Designing a minibinder against a NIPSNAP domain-containing protein from Pseudomonadota

Target sequence, possibly one domain of the protein: MTRLVEIRTYRLKPGVAEAFHHAVHTVAVPMLKSRNMDVVAYGHSDHEEATYYLIRSYASRAALEAEQDAFYGSSEWKNGPRAELVDRIETYMNTLIWLSEDAIISMRELNKA

Starting binder: SDLWDLFEIEVEAEPDEDGRPGYKLEFKNPDGLSADAFKTKKDRKRYKEAQRQAEIAADIIQRILKAAGLPPDSDLDAKVKLVKNLEYLF

Predicted structure:
């Protein structure tokens, strides 16, 4: 069985990577999870520039669109962390790829200590 | 921005230096366009910056997929696509 995996990659503005990560880890990810969105992994990337990744999975493209529209249209997101997170992003890219559930399980291990 | 429409991602099998199964993701301009196709200095700079960001993204994705142990011959939907139509920055 496969799921649609969204890999978001970011280049952050200079000097903000730790604040961005703190807001992602303590605010955005808990909020996404409270909406039953599947956050697979996230964290700093190992590049010379301040880079970051966020991986989520969905049942389909239609599910992705419905879940994202509901989350990003919510007052909780708009009045909460949106400005803090978005203002720190210099550029971003979304990549969508169909992966097996076994591959996704392996990806979840990327963030375990 | 509109410049993301110019790039695609290709996935190719490429064993690592130890001969282990692996793959490489490359961002490609589908029409073979380069910075020279843009007449203003501003647009050429924007294209080069978009290209650099696409290359960084491809490297991040490649490292994630490799760490997840995905073999190059897996039945991936091998057309990994840049999705510029997702409006949400986060």
């Amino acid at each position: 069985m496969t799921r649609l995996v969204e890999i978001r990659t970011y280049r952050l503005k200079p000097g903000v990577a730790e604040a961005f990560h703190h807001a992602v880890h303590t605010v955005a990810v808990p909020m996404l999870k409270s909406r039953n969105m599947d956050v697979v992994a996230y964290g700093h990337s190992d590049h010379e520039e301040a880079t970051y990744y966020l991986i989520r999975s969905y049942a389909s493209r239609a599910a992705l669109e419905a879940e994202q529209d509901a989350f990003y249209g919510s007052s909780e997101w708009k009045n909460g962390p949106r400005a803090e997170l978005v203002d720190r992003i210099e550029t971003y890219m979304n990549t969508l790829i169909w992966l097996s559930e076994d591959a996704i399980i392996s990806m979840r291990e990327l963030n375990k200590a | 921005s509109d410049l993301w429409d110019l790039f695609e991602i290709e996935v190719e099998a490429e064993p690592d230096e130890d001969g282990r199964p692996g793959y490489k993701l490359e961002f490609k301009n589908p029409d073979g366009l380069s910075a020279d196709a843009f007449k203003t200095k501003k647009d050429r700079k924007r294209y080069k910056e978009a290209q650099r960001q696409a290359e960084i993204a491809a490297d991040i994705i490649q490292r994630i997929l490799k760490a997840a142990g995905l073999p190059p011959d897996s039945d991936l939907d091998a057309k990994v696509k840049l999705v510029k139509n997702l409006e949400y920055l986060f």

All structures and binding effects here are computed predictions, not experimental findings.

Problem: The binder's loop residue Glu87 has no steady target contact. Is Glu87Asp a gain-of-binding variant?

Solution: No, it is predicted to be neutral. Asp87 finds no partner either, and the starting design remains the parent, the best so far.

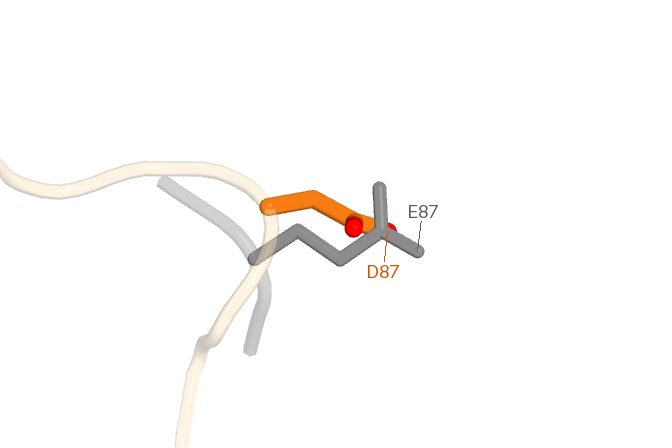
Glu87Asp, with the old side chain gray and the new orange; target residues, blue elsewhere, are too distant to draw. Throughout, dashed lines are the polar contacts of just the one model drawn; only those that persist from model to model count as bonds in the text.

Problem: Ala67, in the binder's helix, grazes target Leu110. Should I expect Ala67Glu to boost binding?

Solution: No, expect no change. Glu67 also just brushes Leu110, suggesting an edge position with room for a charge. The parent stays.

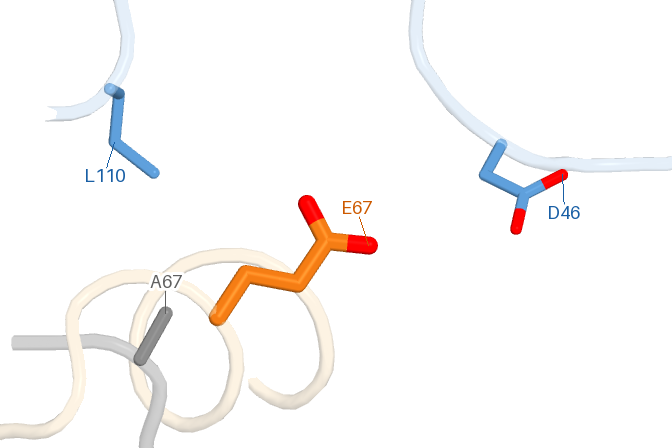
Ala67Glu with target Asp46 and Leu110.

Problem: The binder's strand residue Phe27 rests on target Met93, and its helix residue Ile56 on target His47. Do Phe27Tyr and Ile56Lys together weaken the hold?

Solution: No, the predicted hold is about the same. Tyr27 only skims target Thr95 and Lys56 only skims His47, so neither original contact seems essential here. Neither replacement is kept.

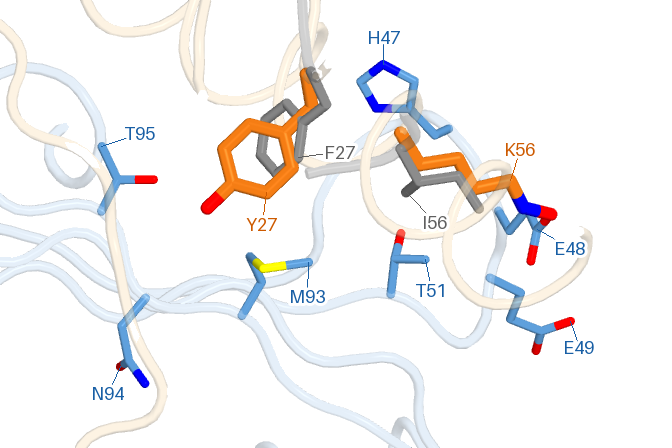
Ile56Lys and Phe27Tyr with target His47, Glu49, Met93 and Thr95.

Problem: Binder loop residues Leu76 and Lys79 lightly touch the target's Leu96 to Leu99 stretch. After Leu76Asn and Lys79Pro, is binding more or less avid?

Solution: Apparently neither; modelled binding looks unchanged. Asn76 has no steady contact and Pro79 grazes target Ile97. There was probably little to lose, and the parent stays.

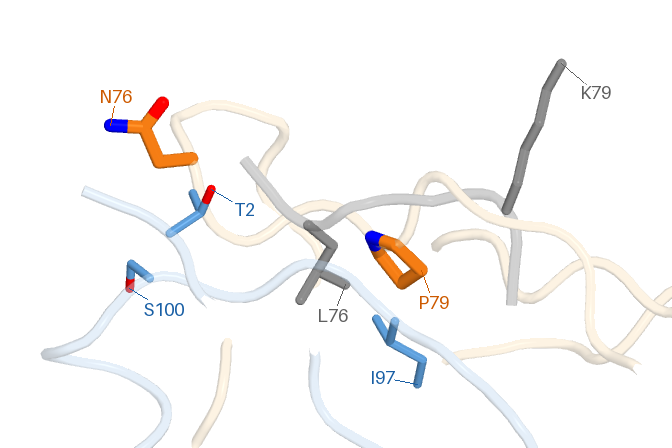
Lys79Pro and Leu76Asn near target Ile97 and Ser100, with the old binder overlaid on the new pose.

Problem: Binder Ala57 sits against target Thr9 and Met93, while binder Val83 touches target Leu96 and pairs backbones with Asn94. Is a variant with Ala57Gly and Val83Leu worth synthesizing for tighter binding?

Solution: Probably not; predicted binding is much the same. Gly57 hardly reaches its neighbors, and Leu83 keeps only the Leu96 contact. New packing by binder Ile60 and Arg63 may compensate. The parent stays.

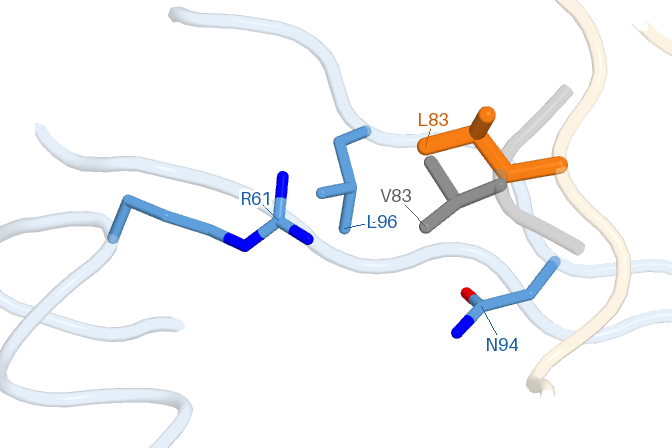
Val83Leu with target Arg61, Asn94 and Leu96.

Problem: Binder Phe27 lies on target Met93, Ala67 grazes target Leu110, and Leu89, in the binder's tail, meets target Val86 and Tyr92. Do Phe27Pro, Ala67Glu and Leu89Ile make a gain-of-binding variant?

Solution: Yes, a gain is predicted, and this becomes the parent. Pro27 leaves the interface and Glu67 still grazes Leu110. Binder Ile89 keeps the old contacts, adding target Ile89 and a backbone hydrogen bond to target Arg8. A better-seated tail is plausible, but no replacement can be credited individually.

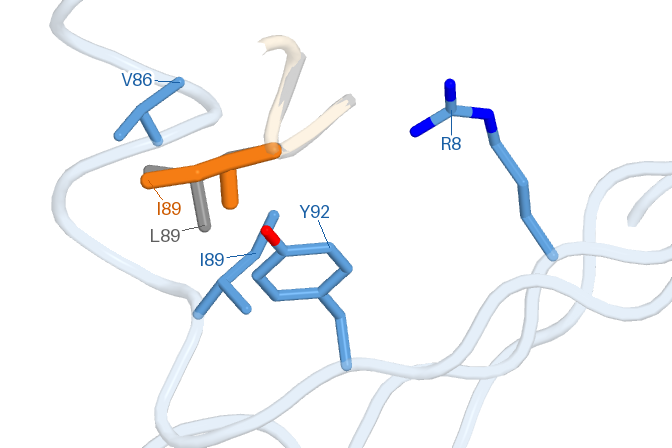
Leu89Ile with target Arg8, Val86, Ile89 and Tyr92.

Problem: The binder's loop residue Leu82 leans on target Met93. Should I expect Leu82Pro to boost binding?

Solution: Yes, the prediction is a boost, giving a new parent. Pro82 keeps that contact, while binder Ile9, Val80 and Phe90 gain packing on target Met93, Thr95 and Ile89, respectively. Proline restricts the backbone and may hold the loop in a favorable shape.

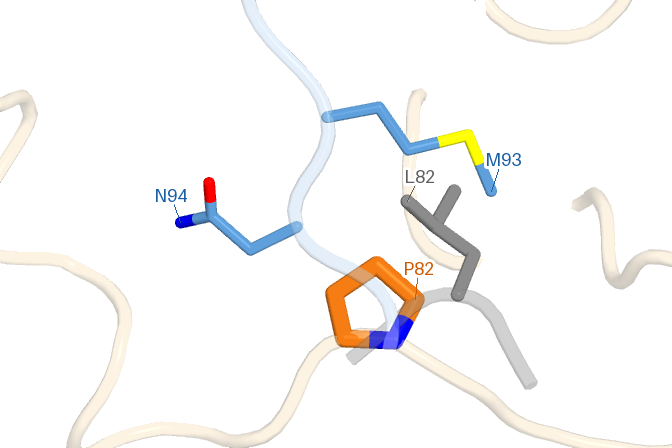
Leu82Pro with target Met93 and Asn94, the old binder overlaid on the new pose.

Problem: The binder's last residue, Phe90, nestles among target Tyr10, Phe20, Val24, Ala28, Leu54, Trp77, Leu85 and Ile89, anchored by backbone hydrogen bonds. Does Phe90Arg reduce the hold?

Solution: Yes, the predicted hold is reduced, so the parent stays. Arg90 merely brushes target Val86 and Ile89, and binder Tyr88 loses its backbone bond to target Arg8. This greasy pocket probably cannot repay the cost of burying a charge.

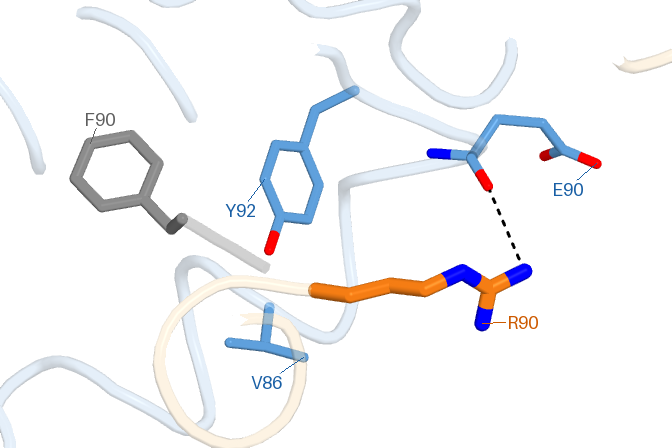
Phe90Arg with target Val86, Glu90 and Tyr92, the old binder overlaid on the new pose.

Problem: Ile60, in the binder's helix, fits against target Thr9, Ser45, His47 and Tyr53. After Ile60Lys, is binding more or less avid?

Solution: Far less avid, the prediction suggests, and the variant is dropped. It settles into no reliable bound arrangement, so new contacts cannot be described. Lysine likely puts a charge where a snug nonpolar group is needed.

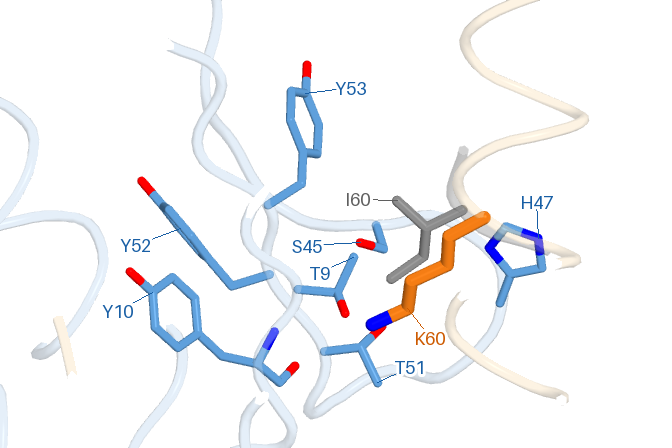
Ile60Lys with target Thr9, Ser45, His47 and Tyr53.

Problem: In the binder's loop, Lys79 now has no steady contact and Lys81 grazes target Asn94. Is a variant with Lys79Glu and Lys81Val worth synthesizing?

Solution: Likely so; it is predicted to bind better and becomes the parent. Glu79 forms a salt bridge with target Arg61 and a backbone hydrogen bond with target Leu96. Val81 pairs backbones with Asn94 and lies against Asn94 and Leu96. The loop seems to extend the target's sheet, a shape valine favors, though the two replacements cannot be separated.

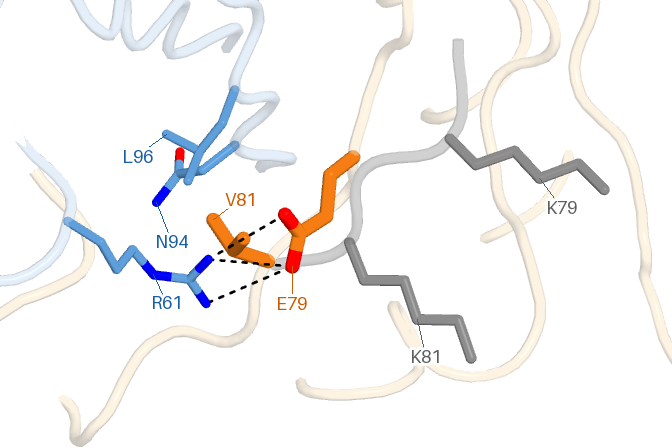
Lys81Val and Lys79Glu with target Arg61, Asn94 and Leu96, the old binder overlaid on the new pose.

Problem: Binder Arg52 forms a salt bridge with target Glu49. Binder Glu87 now forms one with target Arg82, hydrogen-bonds to Trp77 and touches Lys78. Do Arg52Thr and Glu87Gln make a gain-of-binding variant?

Solution: No, predicted binding falls, and the parent stays. Thr52 loses contact, while Gln87 keeps a backbone bond to Trp77 and touches Arg82 without pairing charges. The lost salt bridges are the likely cause, in unknown shares.

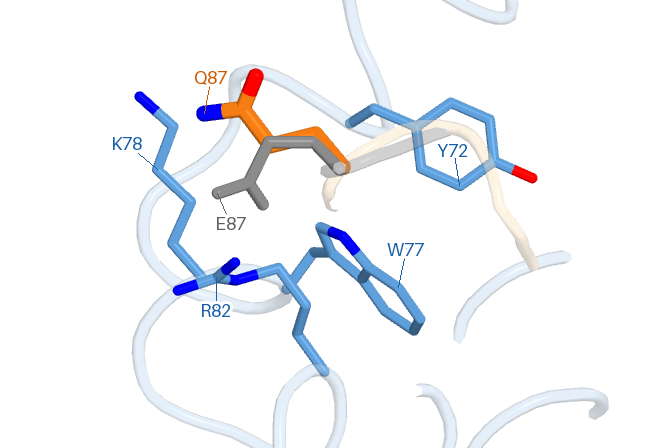
Glu87Gln with target Tyr72, Trp77, Lys78 and Arg82.

Problem: Binder Ser1 makes a backbone hydrogen bond to target Tyr92, binder Glu14 has no steady contact, and Glu87 engages target Trp77, Lys78 and Arg82. Should I expect Ser1Pro, Glu14Gly and Glu87Asp to boost binding?

Solution: No, expect little change; the parent stays. Pro1 only grazes Tyr92 and Gly14 touches nothing steadily. Asp87 preserves the Arg82 salt bridge, suggesting that either acid can serve.

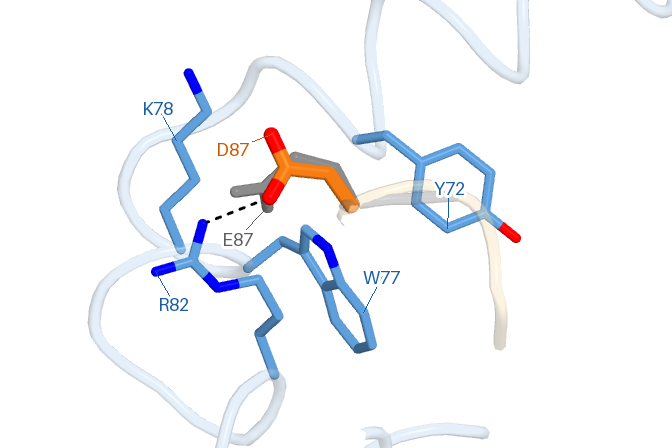
Glu87Asp with target Tyr72, Trp77, Lys78 and Arg82.

Problem: Binder Glu67 now rests against target Leu110. Does Glu67Asp loosen the hold?

Solution: No, the modelled hold is unaffected. Asp67 still reaches Leu110, again suggesting a tolerant edge position. The parent stays.

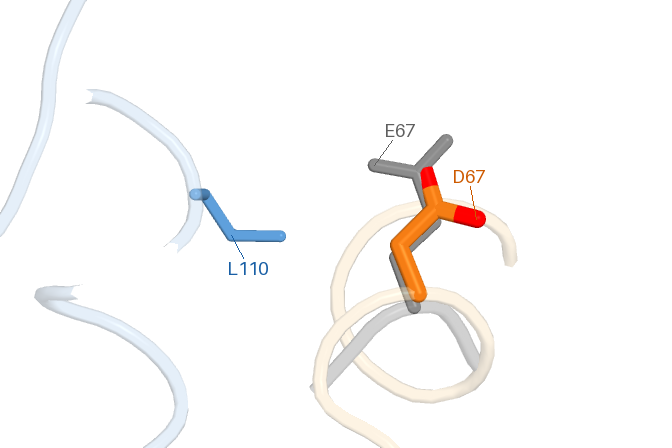
Glu67Asp with target Leu110.

Problem: Gln53, in the binder's helix, hydrogen-bonds to target Thr9 and Thr91 and touches Tyr92, while binder Leu76 skims target Ile97 to Leu99. After Gln53Met and Leu76Phe, is binding more or less avid?

Solution: More avid, according to the prediction, and this becomes the parent. Met53 gives up the hydrogen bonds but spreads across target Thr9, Tyr10, Thr91, Tyr92 and Met93. Phe76 settles on Ile97, and binder Ile56 reaches target Glu49. Broader nonpolar contact may explain the gain, with either replacement possibly contributing.

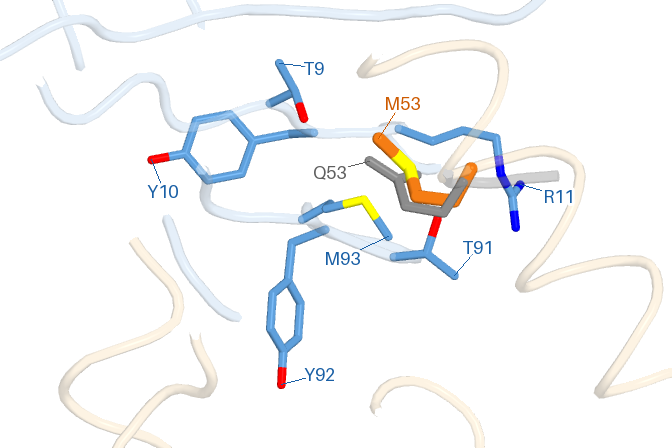
Gln53Met with target Thr9, Tyr10, Thr91, Tyr92 and Met93.

Problem: In the binder's helix, Ile56 covers target His47, Glu49 and Thr51, and Leu65 meets target Leu99. Is a variant with Ile56Ala and Leu65Gly worth synthesizing?

Solution: No, it is predicted to bind far worse and is discarded. Ala56 retains only His47, Gly65 loses contact, and binder Ala57, Ile60 and Ile61 each lose some packing. Glycine may also destabilize the helix. The earlier tolerance of Lys56 hints that Leu65Gly matters more, but neither is tested alone.

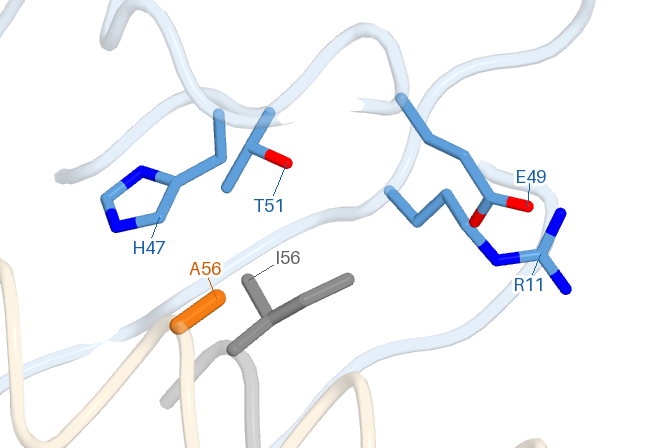
Ile56Ala with target Arg11, His47, Glu49 and Thr51.

Problem: Asp59, in the binder's helix, touches and hydrogen-bonds to target His47. Is Asp59Lys a gain-of-binding variant?

Solution: No, a large loss is predicted, and the parent stays. Lys59 touches His47 without the hydrogen bond. Binder Arg52 also loses its salt bridge to target Glu49, and binder Ile56 slips off Glu49 and Thr51. An acid that accepts histidine's hydrogen bond may hold this whole target loop in place.

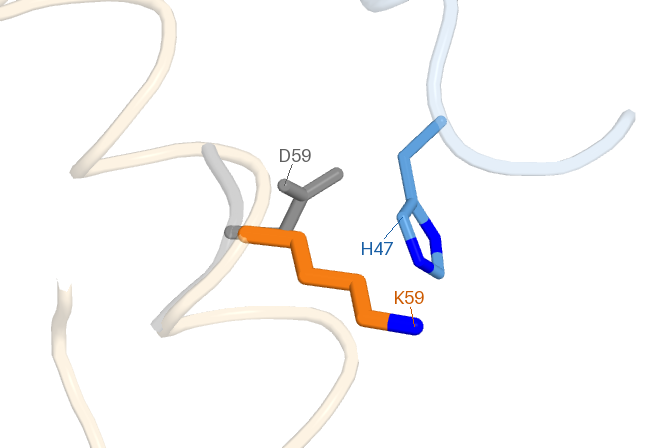
Asp59Lys with target His47.

Problem: Leu3, near the binder's beginning, has no steady target contact. Should I expect Leu3Val to boost binding?

Solution: No change is expected. Val3 also stays clear of the target, and the parent is retained.

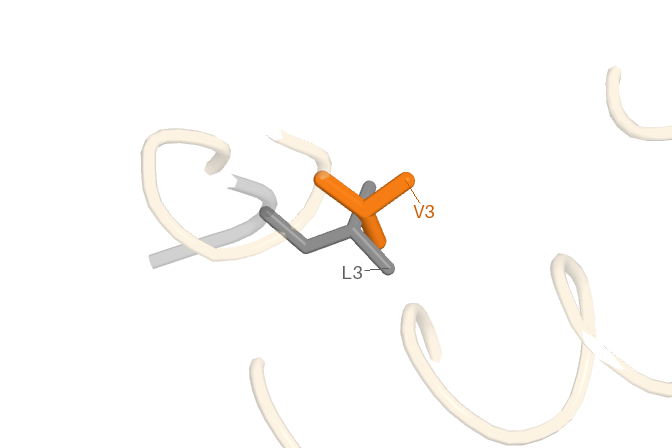
Leu3Val, with no target residue close enough to draw.

Problem: Binder Met53 spans target Thr9, Tyr10 and Thr91 to Met93. Does the reversal Met53Gln reduce the hold?

Solution: Yes, the predicted hold weakens, so Met53 stays. Gln53 regains hydrogen bonds to Thr9 and Thr91 but loses Tyr10 and Met93, and binder Ile56 and Ile60 lose some packing. With Phe76 unchanged, this isolates a benefit from methionine, probably because nonpolar coverage here outweighs hydrogen bonds that water could also supply.

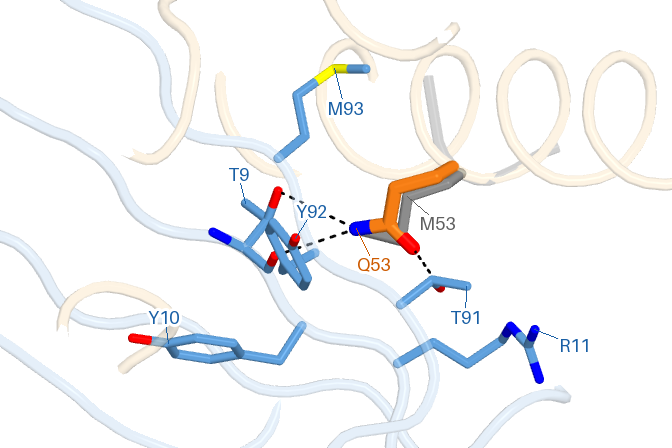
Met53Gln with target Thr9, Tyr10, Thr91, Tyr92 and Met93.

The best design carries Phe27Pro, Gln53Met, Ala67Glu, Leu76Phe, Lys79Glu, Lys81Val, Leu82Pro and Leu89Ile. It is predicted to bind far better than the starting binder, with a confidently modelled interface.

Final binder: SDLWDLFEIEVEAEPDEDGRPGYKLEPKNPDGLSADAFKTKKDRKRYKEAQRMAEIAADIIQRILKEAGLPPDSDFDAEVVPVKNLEYIF

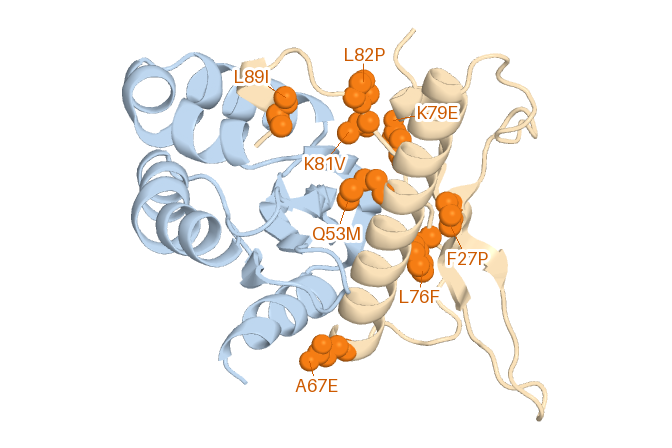
The final complex, target pale blue and binder pale orange, with side chains that differ from the start as orange spheres.

The predictions favor a binder helix that lays nonpolar side chains across the target's sheet: methionine at 53 over target Thr9 and Met93, isoleucine at 60 near target Tyr53, and bulk retained at 56 and 65, which are supported jointly. Binder Ile61 and Ile64 also lie in this interface but are untested. Alongside, the predictions favor proline at binder 82, a loop that pairs backbones with target Asn94 and Leu96, as with Glu79 and Val81, and a tail that buries Phe90 in the pocket around target Phe20 and Trp77.

Around these contacts, the favored charges are aspartate at binder 59 for target His47 and, on evidence from combined replacements, arginine at 52 for target Glu49 and acids at 79 and 87 for target Arg61 and Arg82. Binder positions 3 and 67 tolerate the replacements tried. The predictions argue against positive charge at 59, 60 or 90, against removing the salt bridges at 52 and 87 together, and against shrinking 56 and 65 together.